Side-chain preferences of a nanobody modelled against the toxin YoeB

A phenylalanine on a β-strand of the toxin YoeB is the most distinctive residue of the site examined here, lying among aliphatic side chains on a surface that also carries several glutamates. The binder is a nanobody, and both chains are numbered sequentially as shown, without an antibody numbering scheme.

Target sequence: MSSRLLSWTDEAWSDYLYWQNQDKKTLKRINKLINDTKRSPFEGIGKPEPLKENLSGFWSRRIDDTNRLVYAIEDSAIVIISCRYHY

Starting nanobody: EVQLVESGGGLVKPGGSLRLSCAASGFTISSSLMAWFRQAPGKEREFVSAILLGRFTSYARSVKGRFTISRDNAKNSLYLQMNSLRAEDTAVYYCAAIRVRNLSTPDFEFEYWGQGTLVTVSS

In silico complex, binder last:
């Protein structure tokens, strides 16, 4: 696969807009993580790790100490599931 | 109050089928990772299957090809279709959930659990 579509859940898109309006440093970090994920889905910045409990198709990268970019990798798409921790 | 209520368990012969249901209230399953676990007498609780976003499914190796997880967002309900049942499938089956927004680490803990429904596979 030379290229995958970038897809967003409604939750992830809402998270992204939150950062766009509240903290542009965090938004820039998320953008870097997404670009790196598109280049190399399973390695790179943010310490990519698969989710456990037999969910290895779902991955996490660190945005900061609290927030994670959670995503799924498909043959034709990268699906951004969440990019903000909700207390 | 969040509740998960399982139903559909019972006694079935080997090779038979059952469909388990899990009715959710107090949260929306469409924005959650939903899962089935089971616990046989004297054994540890084990993962059976999970579904996220209605399309990302995962199955334990022992049930892959025989069990199908699904959900109905309109009824806010999760299902497990169990086919080709075997004696080793005998267990209490639990529905579990975590909201997507709380999937913050690889070692996450499920937030909500049902009380379980008993499935017995016996001649």
């Amino acid at each position: 696969m030379s290229s995958r579509l970038l897809s967003w859940t409604d939750e992830a898109w809402s998270d992204y807009l939150y950062w766009q309006n509240q903290d542009k440093k965090t938004l820039k970090r998320i953008n870097k993580l997404i670009n790196d994920t598109k280049r190399s889905p399973f390695e790179g910045i943010g310490k990519p790790e698969p989710l456990k409990e037999n969910l290895s198709g779902f991955w996490s990268r660190r945005i900061d100490d609290t927030n994670r970019l959670v995503y799924a990798i498909e043959d034709s798409a990268i699906v951004i599931i969440s990019c903000r921790y909700h207390y | 109050e969040v509740q998960l209520v399982e139903s559909g368990g019972g006694l079935v012969k080997p090779g038979g089928s059952l469909r388990l249901s899990c009715a959710a209230s107090g949260f929306t399953i469409s924005s959650s990772l939903m899962a089935w676990f089971r616990q046989a007498p004297g054994k540890e609780r084990e993962f059976v299957s999970a579904i996220l976003l209605g399309r990302f499914t995962s199955y334990a190796r022992s049930v892959k090809g025989r069990f199908t997880i699904s959900r109905d967002n309109a009824k806010n309900s999760l299902y497990l279709q169990m086919n080709s049942l075997r004696a080793e499938d005998t267990a209490v089956y639990y529905c579990a959930a975590i909201r997507v927004r709380n999937l913050s680490t690889p070692d996450f803990e499920f937030e909500y659990w049902g009380q379980g429904t008993l499935v017995t596979v016996s001649s």

In the starting complex, that phenylalanine, target Phe58, meets Leu52 and Phe56 of the nanobody's CDR2, while CDR3 reaches from target Glu49 and Lys52 to target Tyr85 and His86. Every structure, gain, loss and neutral effect described here is estimated by computation, not measured. Each mutant is compared with the parent sequence, meaning the best design at that point, and edited residues always belong to the nanobody.

1. Ser104 to Ala, in CDR3, leaves the modelled interface essentially unchanged. Both side chains rest against target Tyr85, which suggests that the hydroxyl adds little in this setting. The starting design remains the parent sequence.

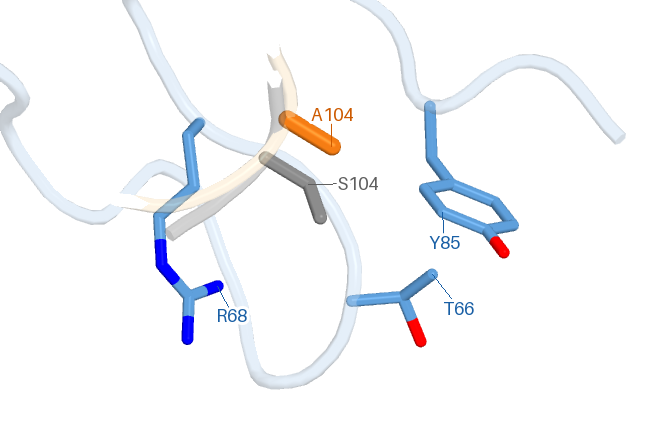
Ser104 to Ala, with the old side chain in gray, the new one in orange, and target Thr66, Arg68 and Tyr85 in blue. Here and below, any dashes link polar atoms that lie close in one sampled model; the description keeps to bonds found in a majority of the models.

2. Phe110 to Trp, also in CDR3, makes no appreciable difference to predicted binding. The phenylalanine has no persistent contact with YoeB, and the larger indole only grazes target Lys52 and Glu53. The edit is not carried forward.

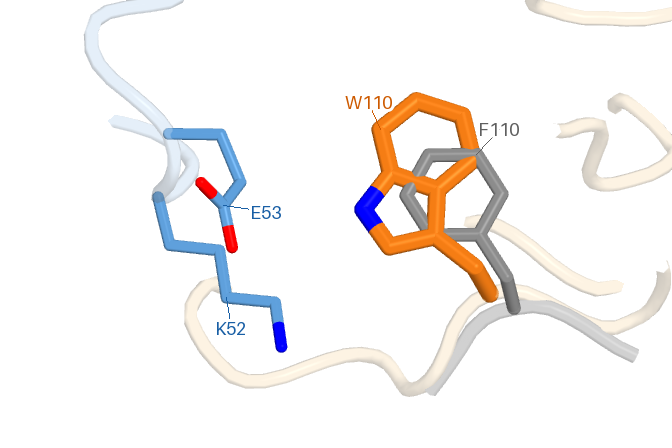
Phe110 to Trp, beside target Lys52 and Glu53.

3. With Phe56 to Trp, in CDR2, the mutant performs about as well as the parent sequence in silico. Phenylalanine lies against target Phe58, Ala72, Glu74 and Val79, whereas tryptophan retains only the first of these. A larger ring appears to offer no advantage on this mostly nonpolar patch, and Phe56 stays.

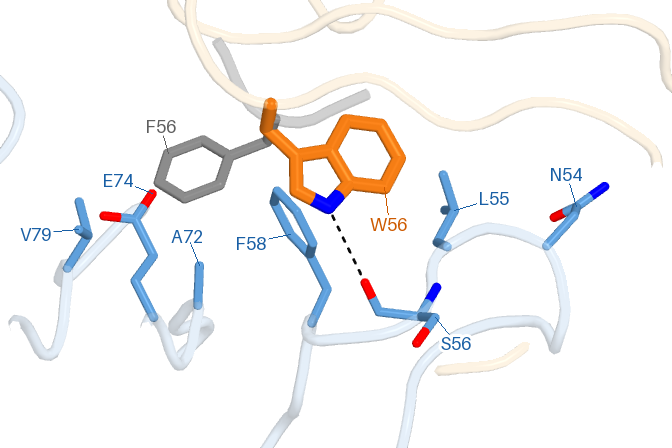
Phe56 to Trp, with target residues including Phe58, Ala72, Glu74 and Val79.

4. Val100 to Ala, in CDR3, is predicted to be neutral. Valine sits against target Ile81, while the shorter alanine merely brushes target Ile81 and Ser82. That hydrophobic contact seems to contribute little, and the parent sequence is unchanged.

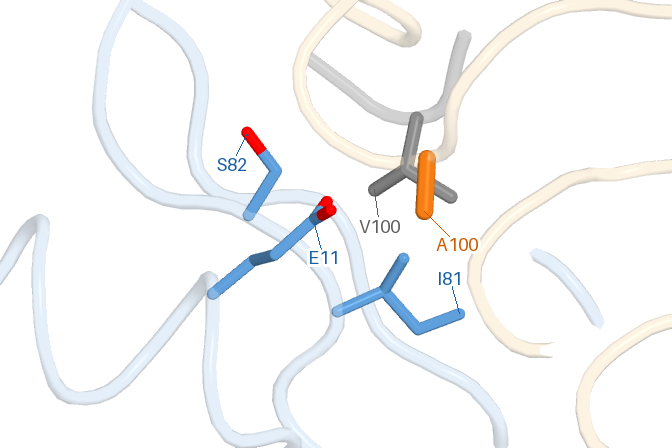
Val100 to Ala, near target Glu11, Ile81 and Ser82.

5. When Leu53 to Gln and Phe56 to Leu are combined in CDR2, the modelled interface improves. Gln53 touches target Thr9 as leucine did, and Leu56 keeps target Ala72, Glu74 and Val79 while losing target Phe58. In CDR3, Leu103 gains contact with target Leu51 and Val70 and a backbone hydrogen bond to target Ser82, suggesting that the nanobody settles differently. Neither edit can be credited alone, and both enter the parent sequence.

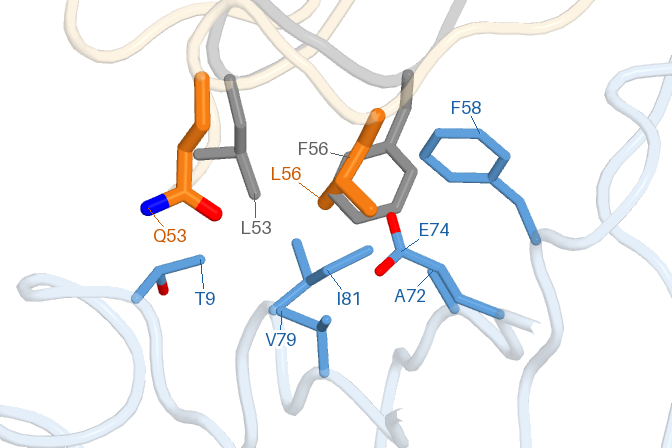
Leu53 to Gln and Phe56 to Leu, with target Thr9, Phe58, Ala72, Glu74, Val79 and Ile81.

6. Leu56 to Asp is predicted to impair binding severely. Leucine covers target Ala72, Glu74 and Val79, but the mutant cannot be placed reliably, so its contacts are unknown. A carboxylate would plausibly be costly to bury here and be repelled by target Glu74. Leu56 is retained.

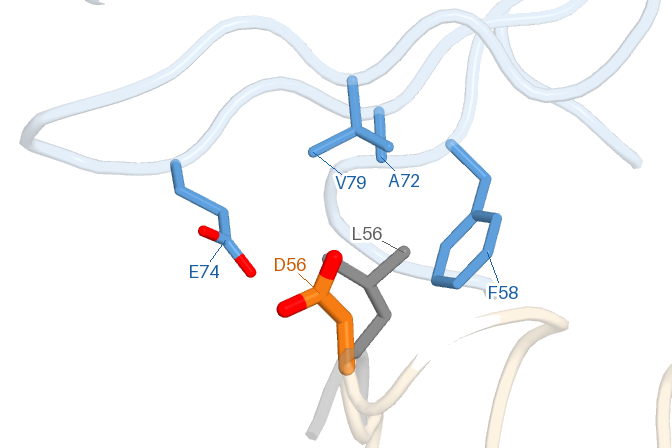
Leu56 to Asp, overlaid on the parent's pose, with target Phe58, Ala72, Glu74 and Val79.

7. The modelled interaction gets weaker with Ser58 to Gly, in CDR2. The serine touches target Leu55 and hydrogen-bonds to the backbone of target Ser56. The mutant's position on YoeB is uncertain, but glycine has no hydroxyl to offer and may also loosen the chain. The edit is discarded.

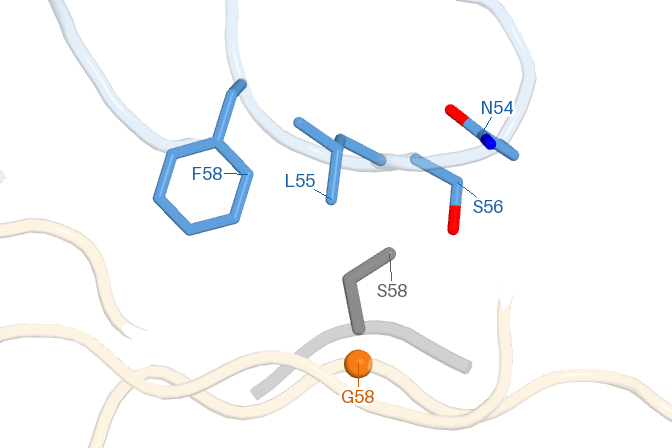
Ser58 to Gly, beside target Asn54, Leu55, Ser56 and Phe58.

8. Phe110 to Trp, now made alongside Gln53 and Leu56, is predicted to improve binding. Neither ring holds a lasting contact with YoeB. Moreover, Leu103 loses its contact with target Leu51 and its hydrogen bond to target Ser82, and Glu109 loses a salt bridge to target Lys52. The contacts do not explain the gain, and the edit's neutrality in mutant 2 suggests a dependence on background. Trp110 joins the parent sequence.

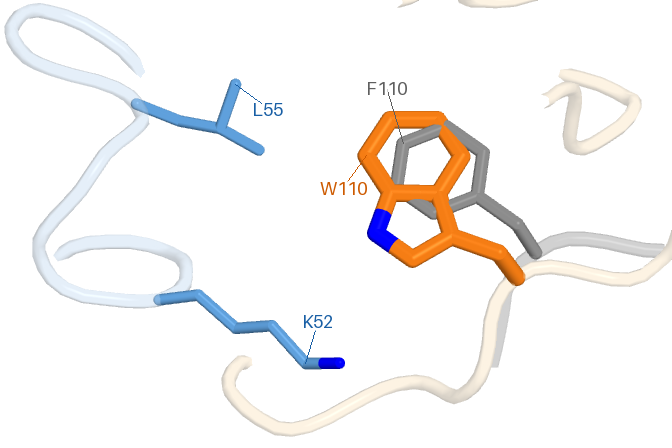
Phe110 to Trp, with target Lys52 and Leu55.

9. The CDR3 mutant carrying Val100 to Phe and Pro106 to Phe greatly underperforms in silico. Phe100 keeps valine's contacts with target Glu11 and Ile81 and adds target Thr9. Pro106 fits against target Glu49, Leu51 and Ser60 and shares a main-chain hydrogen bond with target Lys52; Phe106 keeps only the glutamate and reaches target Arg68 and Tyr87 instead. Despite some new contacts elsewhere in CDR3, Arg55 loses its salt bridge to target Glu74 and Ser58 its hold on target Leu55 and Ser56. The added bulk may displace the nanobody, though the two effects cannot be separated. Neither edit is kept.

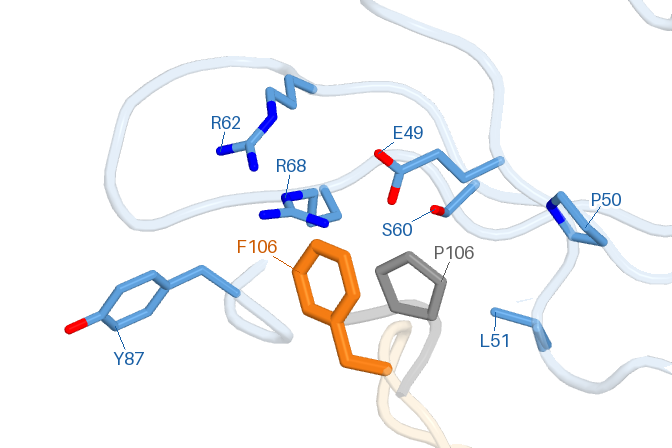
Pro106 to Phe, with target residues including Glu49, Leu51, Ser60, Arg68 and Tyr87.

10. With Asp107 to Phe and Phe108 to Tyr, both in CDR3, the modelled interface deteriorates sharply. Asp107 only skims target Lys52, whereas Phe108 lies against target Leu51 and Lys52 and hydrogen-bonds to the latter through its backbone. No dependable arrangement emerges for the mutant. Removing a negative charge near the lysine or burying a new hydroxyl could be responsible, and both edits are dropped.

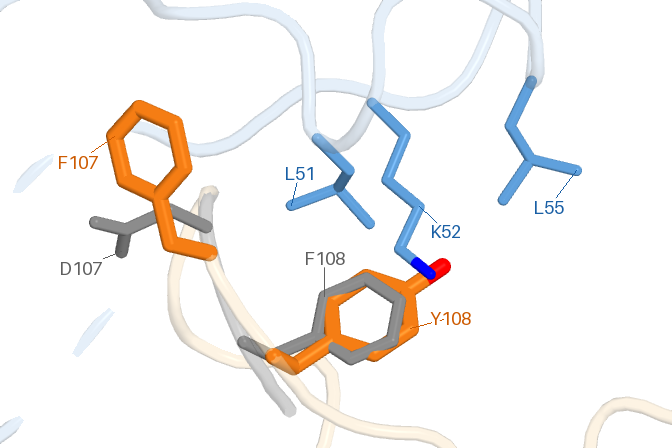
Asp107 to Phe and Phe108 to Tyr, near target Leu51, Lys52 and Leu55.

11. The Leu56 to Gly mutant is predicted to bind worse. A backbone hydrogen bond to target Glu74 replaces leucine's packing against target Ala72, Glu74 and Val79. Ser58 also loses contact with target Leu55, and Ser104 with target Tyr85. The new bond apparently cannot make up for a missing nonpolar side chain, so leucine stays.

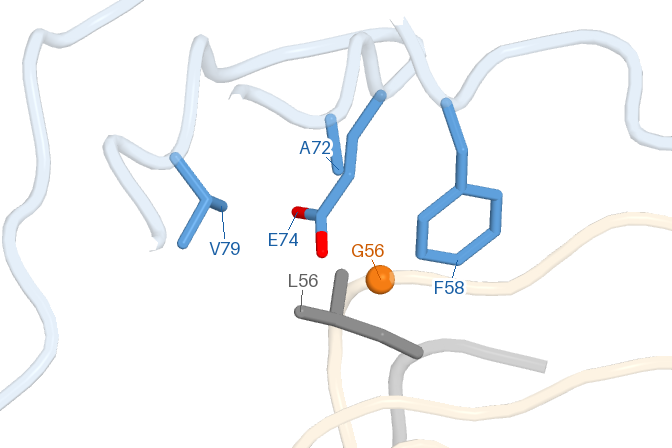
Leu56 to Gly, with target Phe58, Ala72, Glu74 and Val79.

12. After Leu103 to Thr and Pro106 to Gly, the modelled interaction gets much weaker. In the parent sequence, Leu103 meets target Val70, and Pro106 engages target Glu49, Leu51, Lys52 and Ser60. The mutant's placement is too uncertain to assign contacts. Reduced hydrophobic surface and a more flexible CDR3 are both possible causes, and the pair is set aside.

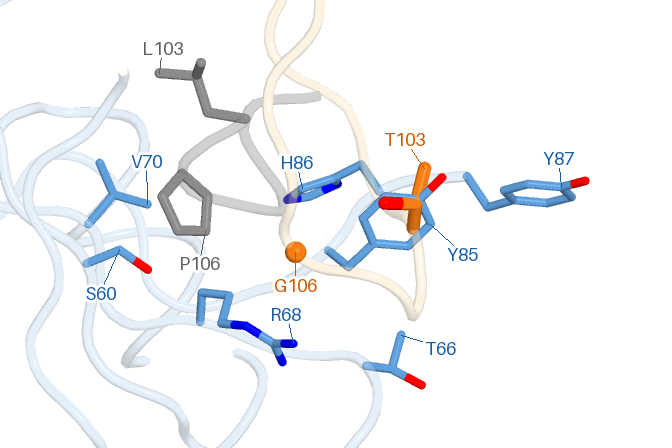
Leu103 to Thr and Pro106 to Gly, overlaid on the parent's pose, with target residues including Ser60, Arg68, Val70 and Tyr85.

13. Val100 to Arg is predicted to impair binding. Arginine preserves the contacts with target Glu11 and Ile81, adds target Thr9 and forms a salt bridge with the glutamate, but neighbouring Arg101 loses target His86. Since alanine is tolerated in mutant 4, crowding or repulsion between adjacent arginines may outweigh the new ion pair. Val100 is retained.

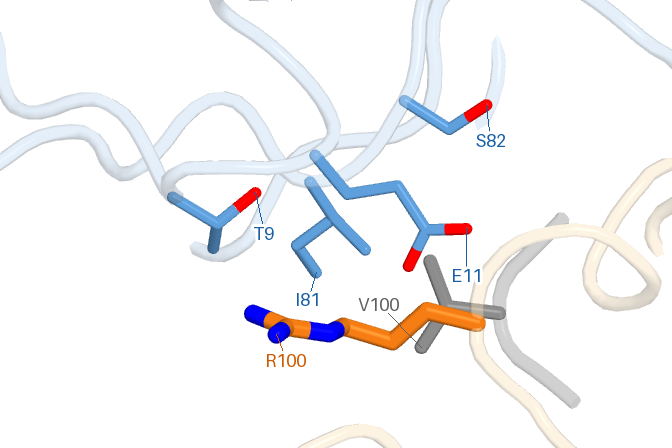
Val100 to Arg, near target Thr9, Glu11, Ile81 and Ser82.

14. Combining Leu56 to Arg with Phe108 to Asp gives a mutant predicted to bind far worse. The original side chains cover separate patches, at target Ala72, Glu74 and Val79 and at target Leu51 and Lys52, and no trustworthy complex is obtained without them. Although each new charge has a potential partner nearby, lost hydrophobic packing at either site may matter more. The parent sequence stands.

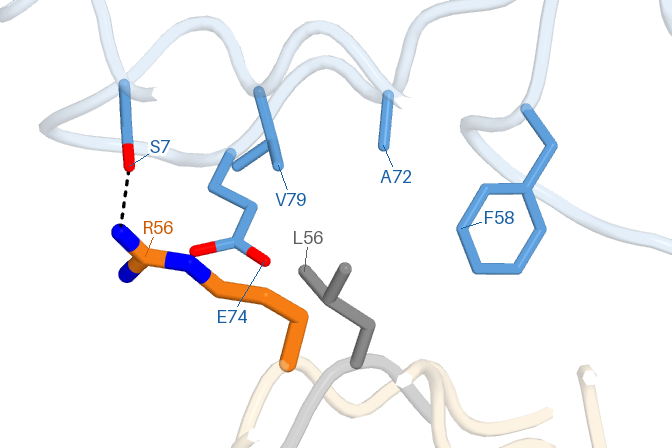
Leu56 to Arg, with target Ser7, Phe58, Ala72, Glu74 and Val79.

15. Gln53 to Leu, which restores the starting residue, outperforms the parent sequence in silico by a wide margin. Its direct contacts are marginal: glutamine grazes target Thr9, and leucine target Val79. In CDR3, Arg101 moves from target His86 to target Glu11, Leu103 moves from target Val70 to target Ile81 as Val100 leaves it, and Ser104 gains a hydrogen bond to the backbone of target His86. The benefit may therefore be indirect. Leu53 is carried forward.

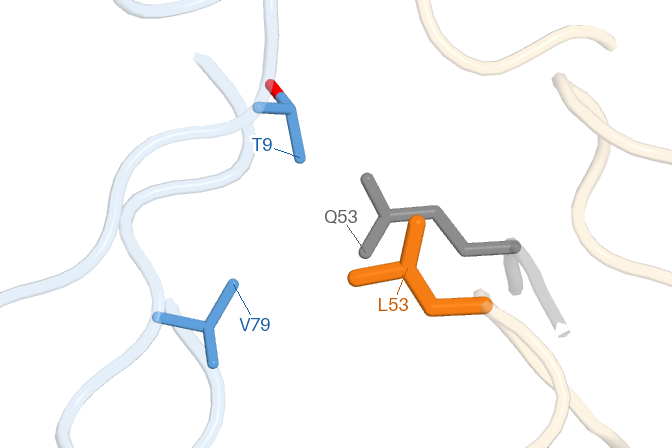
Gln53 to Leu, beside target Thr9 and Val79.

16. The modelled interface deteriorates markedly with Ser104 to Leu. Serine contacts target Tyr85 and His86 and bonds to the histidine's backbone, whereas leucine keeps only the tyrosine. Leu103, Thr105 and Pro106 lose target Ile81, Tyr85 and Arg68, respectively, although Leu53 and Val100 gain contacts. Given the earlier tolerance of alanine, bulk may matter as well as the lost bond. Ser104 stays.

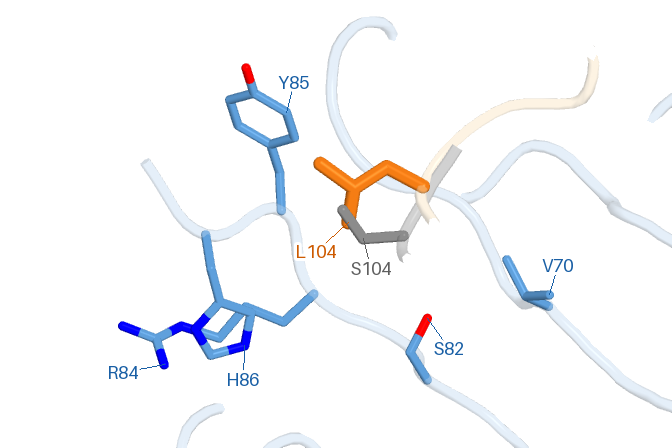
Ser104 to Leu, with target Val70, Ser82, Arg84, Tyr85 and His86.

17. Arg101 to Ser, in CDR3, underperforms in silico. Arginine lies against target Glu11, while serine makes only glancing contact with target Glu11 and His86. A long, positive side chain probably suits this acidic neighbour better, even without a modelled salt bridge. The edit is not kept.

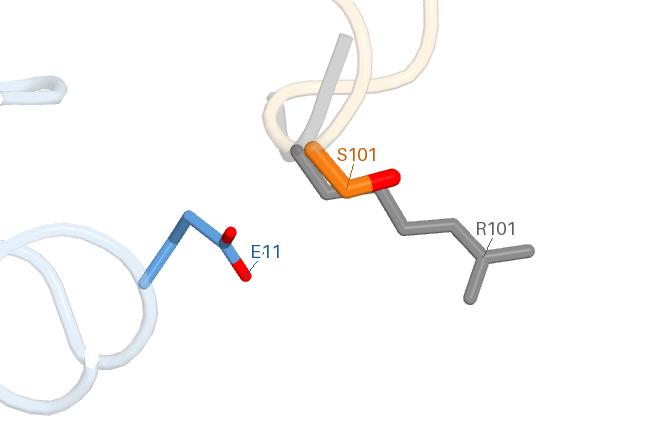
Arg101 to Ser, beside target Glu11.

18. Leu33 to Val in CDR1, together with Ser58 to Asn, is predicted to impair binding greatly. Valine loses leucine's contact with target Phe58. Asparagine retains target Leu55 and the bond to the backbone of target Ser56, and adds target Asn54, but lacks serine's further hydrogen bond to target Ser56. Among other shifts, Leu103 leaves target Ile81 and Ser104 loses its bond to target His86. Either edit could underlie the disturbance, and neither is adopted.

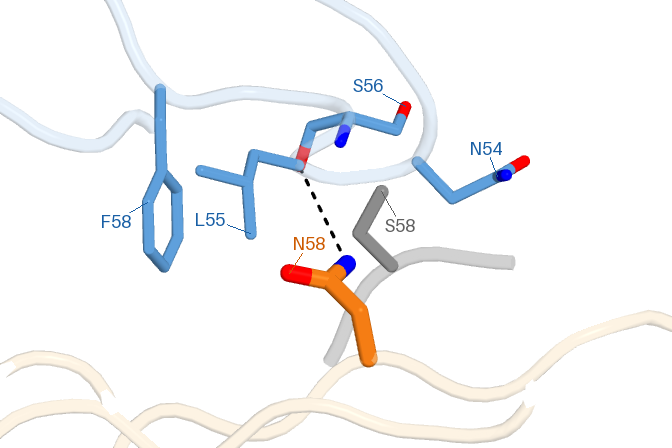
Ser58 to Asn, with target Asn54, Leu55, Ser56 and Phe58.

The best design overall is mutant 15, which differs from the start by Phe56 to Leu and Phe110 to Trp. It is predicted to bind far better than the starting nanobody, although its interface is modelled with only moderate confidence.

Final nanobody: EVQLVESGGGLVKPGGSLRLSCAASGFTISSSLMAWFRQAPGKEREFVSAILLGRLTSYARSVKGRFTISRDNAKNSLYLQMNSLRAEDTAVYYCAAIRVRNLSTPDFEWEYWGQGTLVTVSS

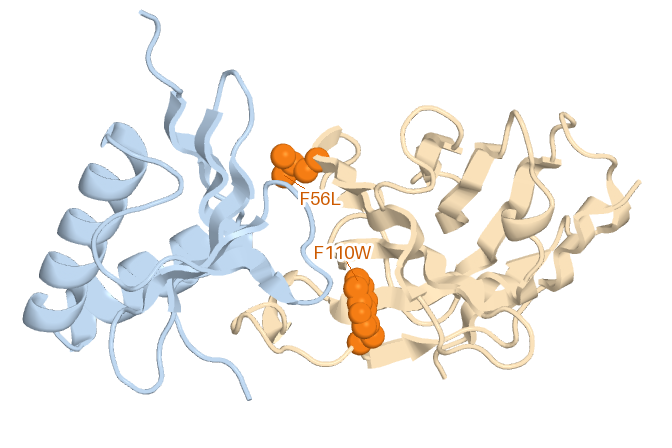
The whole final complex, with YoeB in pale blue, the nanobody in pale orange and the side chains that differ from the start as orange spheres.

The predictions favor a binder that covers the strands around target Phe58 with nonpolar side chains, here Leu33, Leu52 and Leu56. Position 56 is the best tested: leucine suits it, aromatic rings are accommodated, and glycine and especially aspartate are disfavored. Polar contacts border this patch, with Arg55 pairing with target Glu74 and the small hydroxyl side chain of Ser58 bonding to target Ser56. Leucine at 53 and tryptophan at 110 are also preferred in the Leu56 background, although direct contacts explain neither preference.

In CDR3, the predictions favor a compact residue at 100, arginine at 101 beside target Glu11, and a small residue at 104 against target Tyr85 and His86. Leu103 on target Ile81, and Pro106 and Phe108 around target Leu51 and Lys52, also appear worth preserving, though the evidence comes only from paired edits. The changes to avoid, on these estimates, are charge on the nonpolar patches, glycine in place of a contacting side chain, and added bulk where CDR3 lies close to YoeB.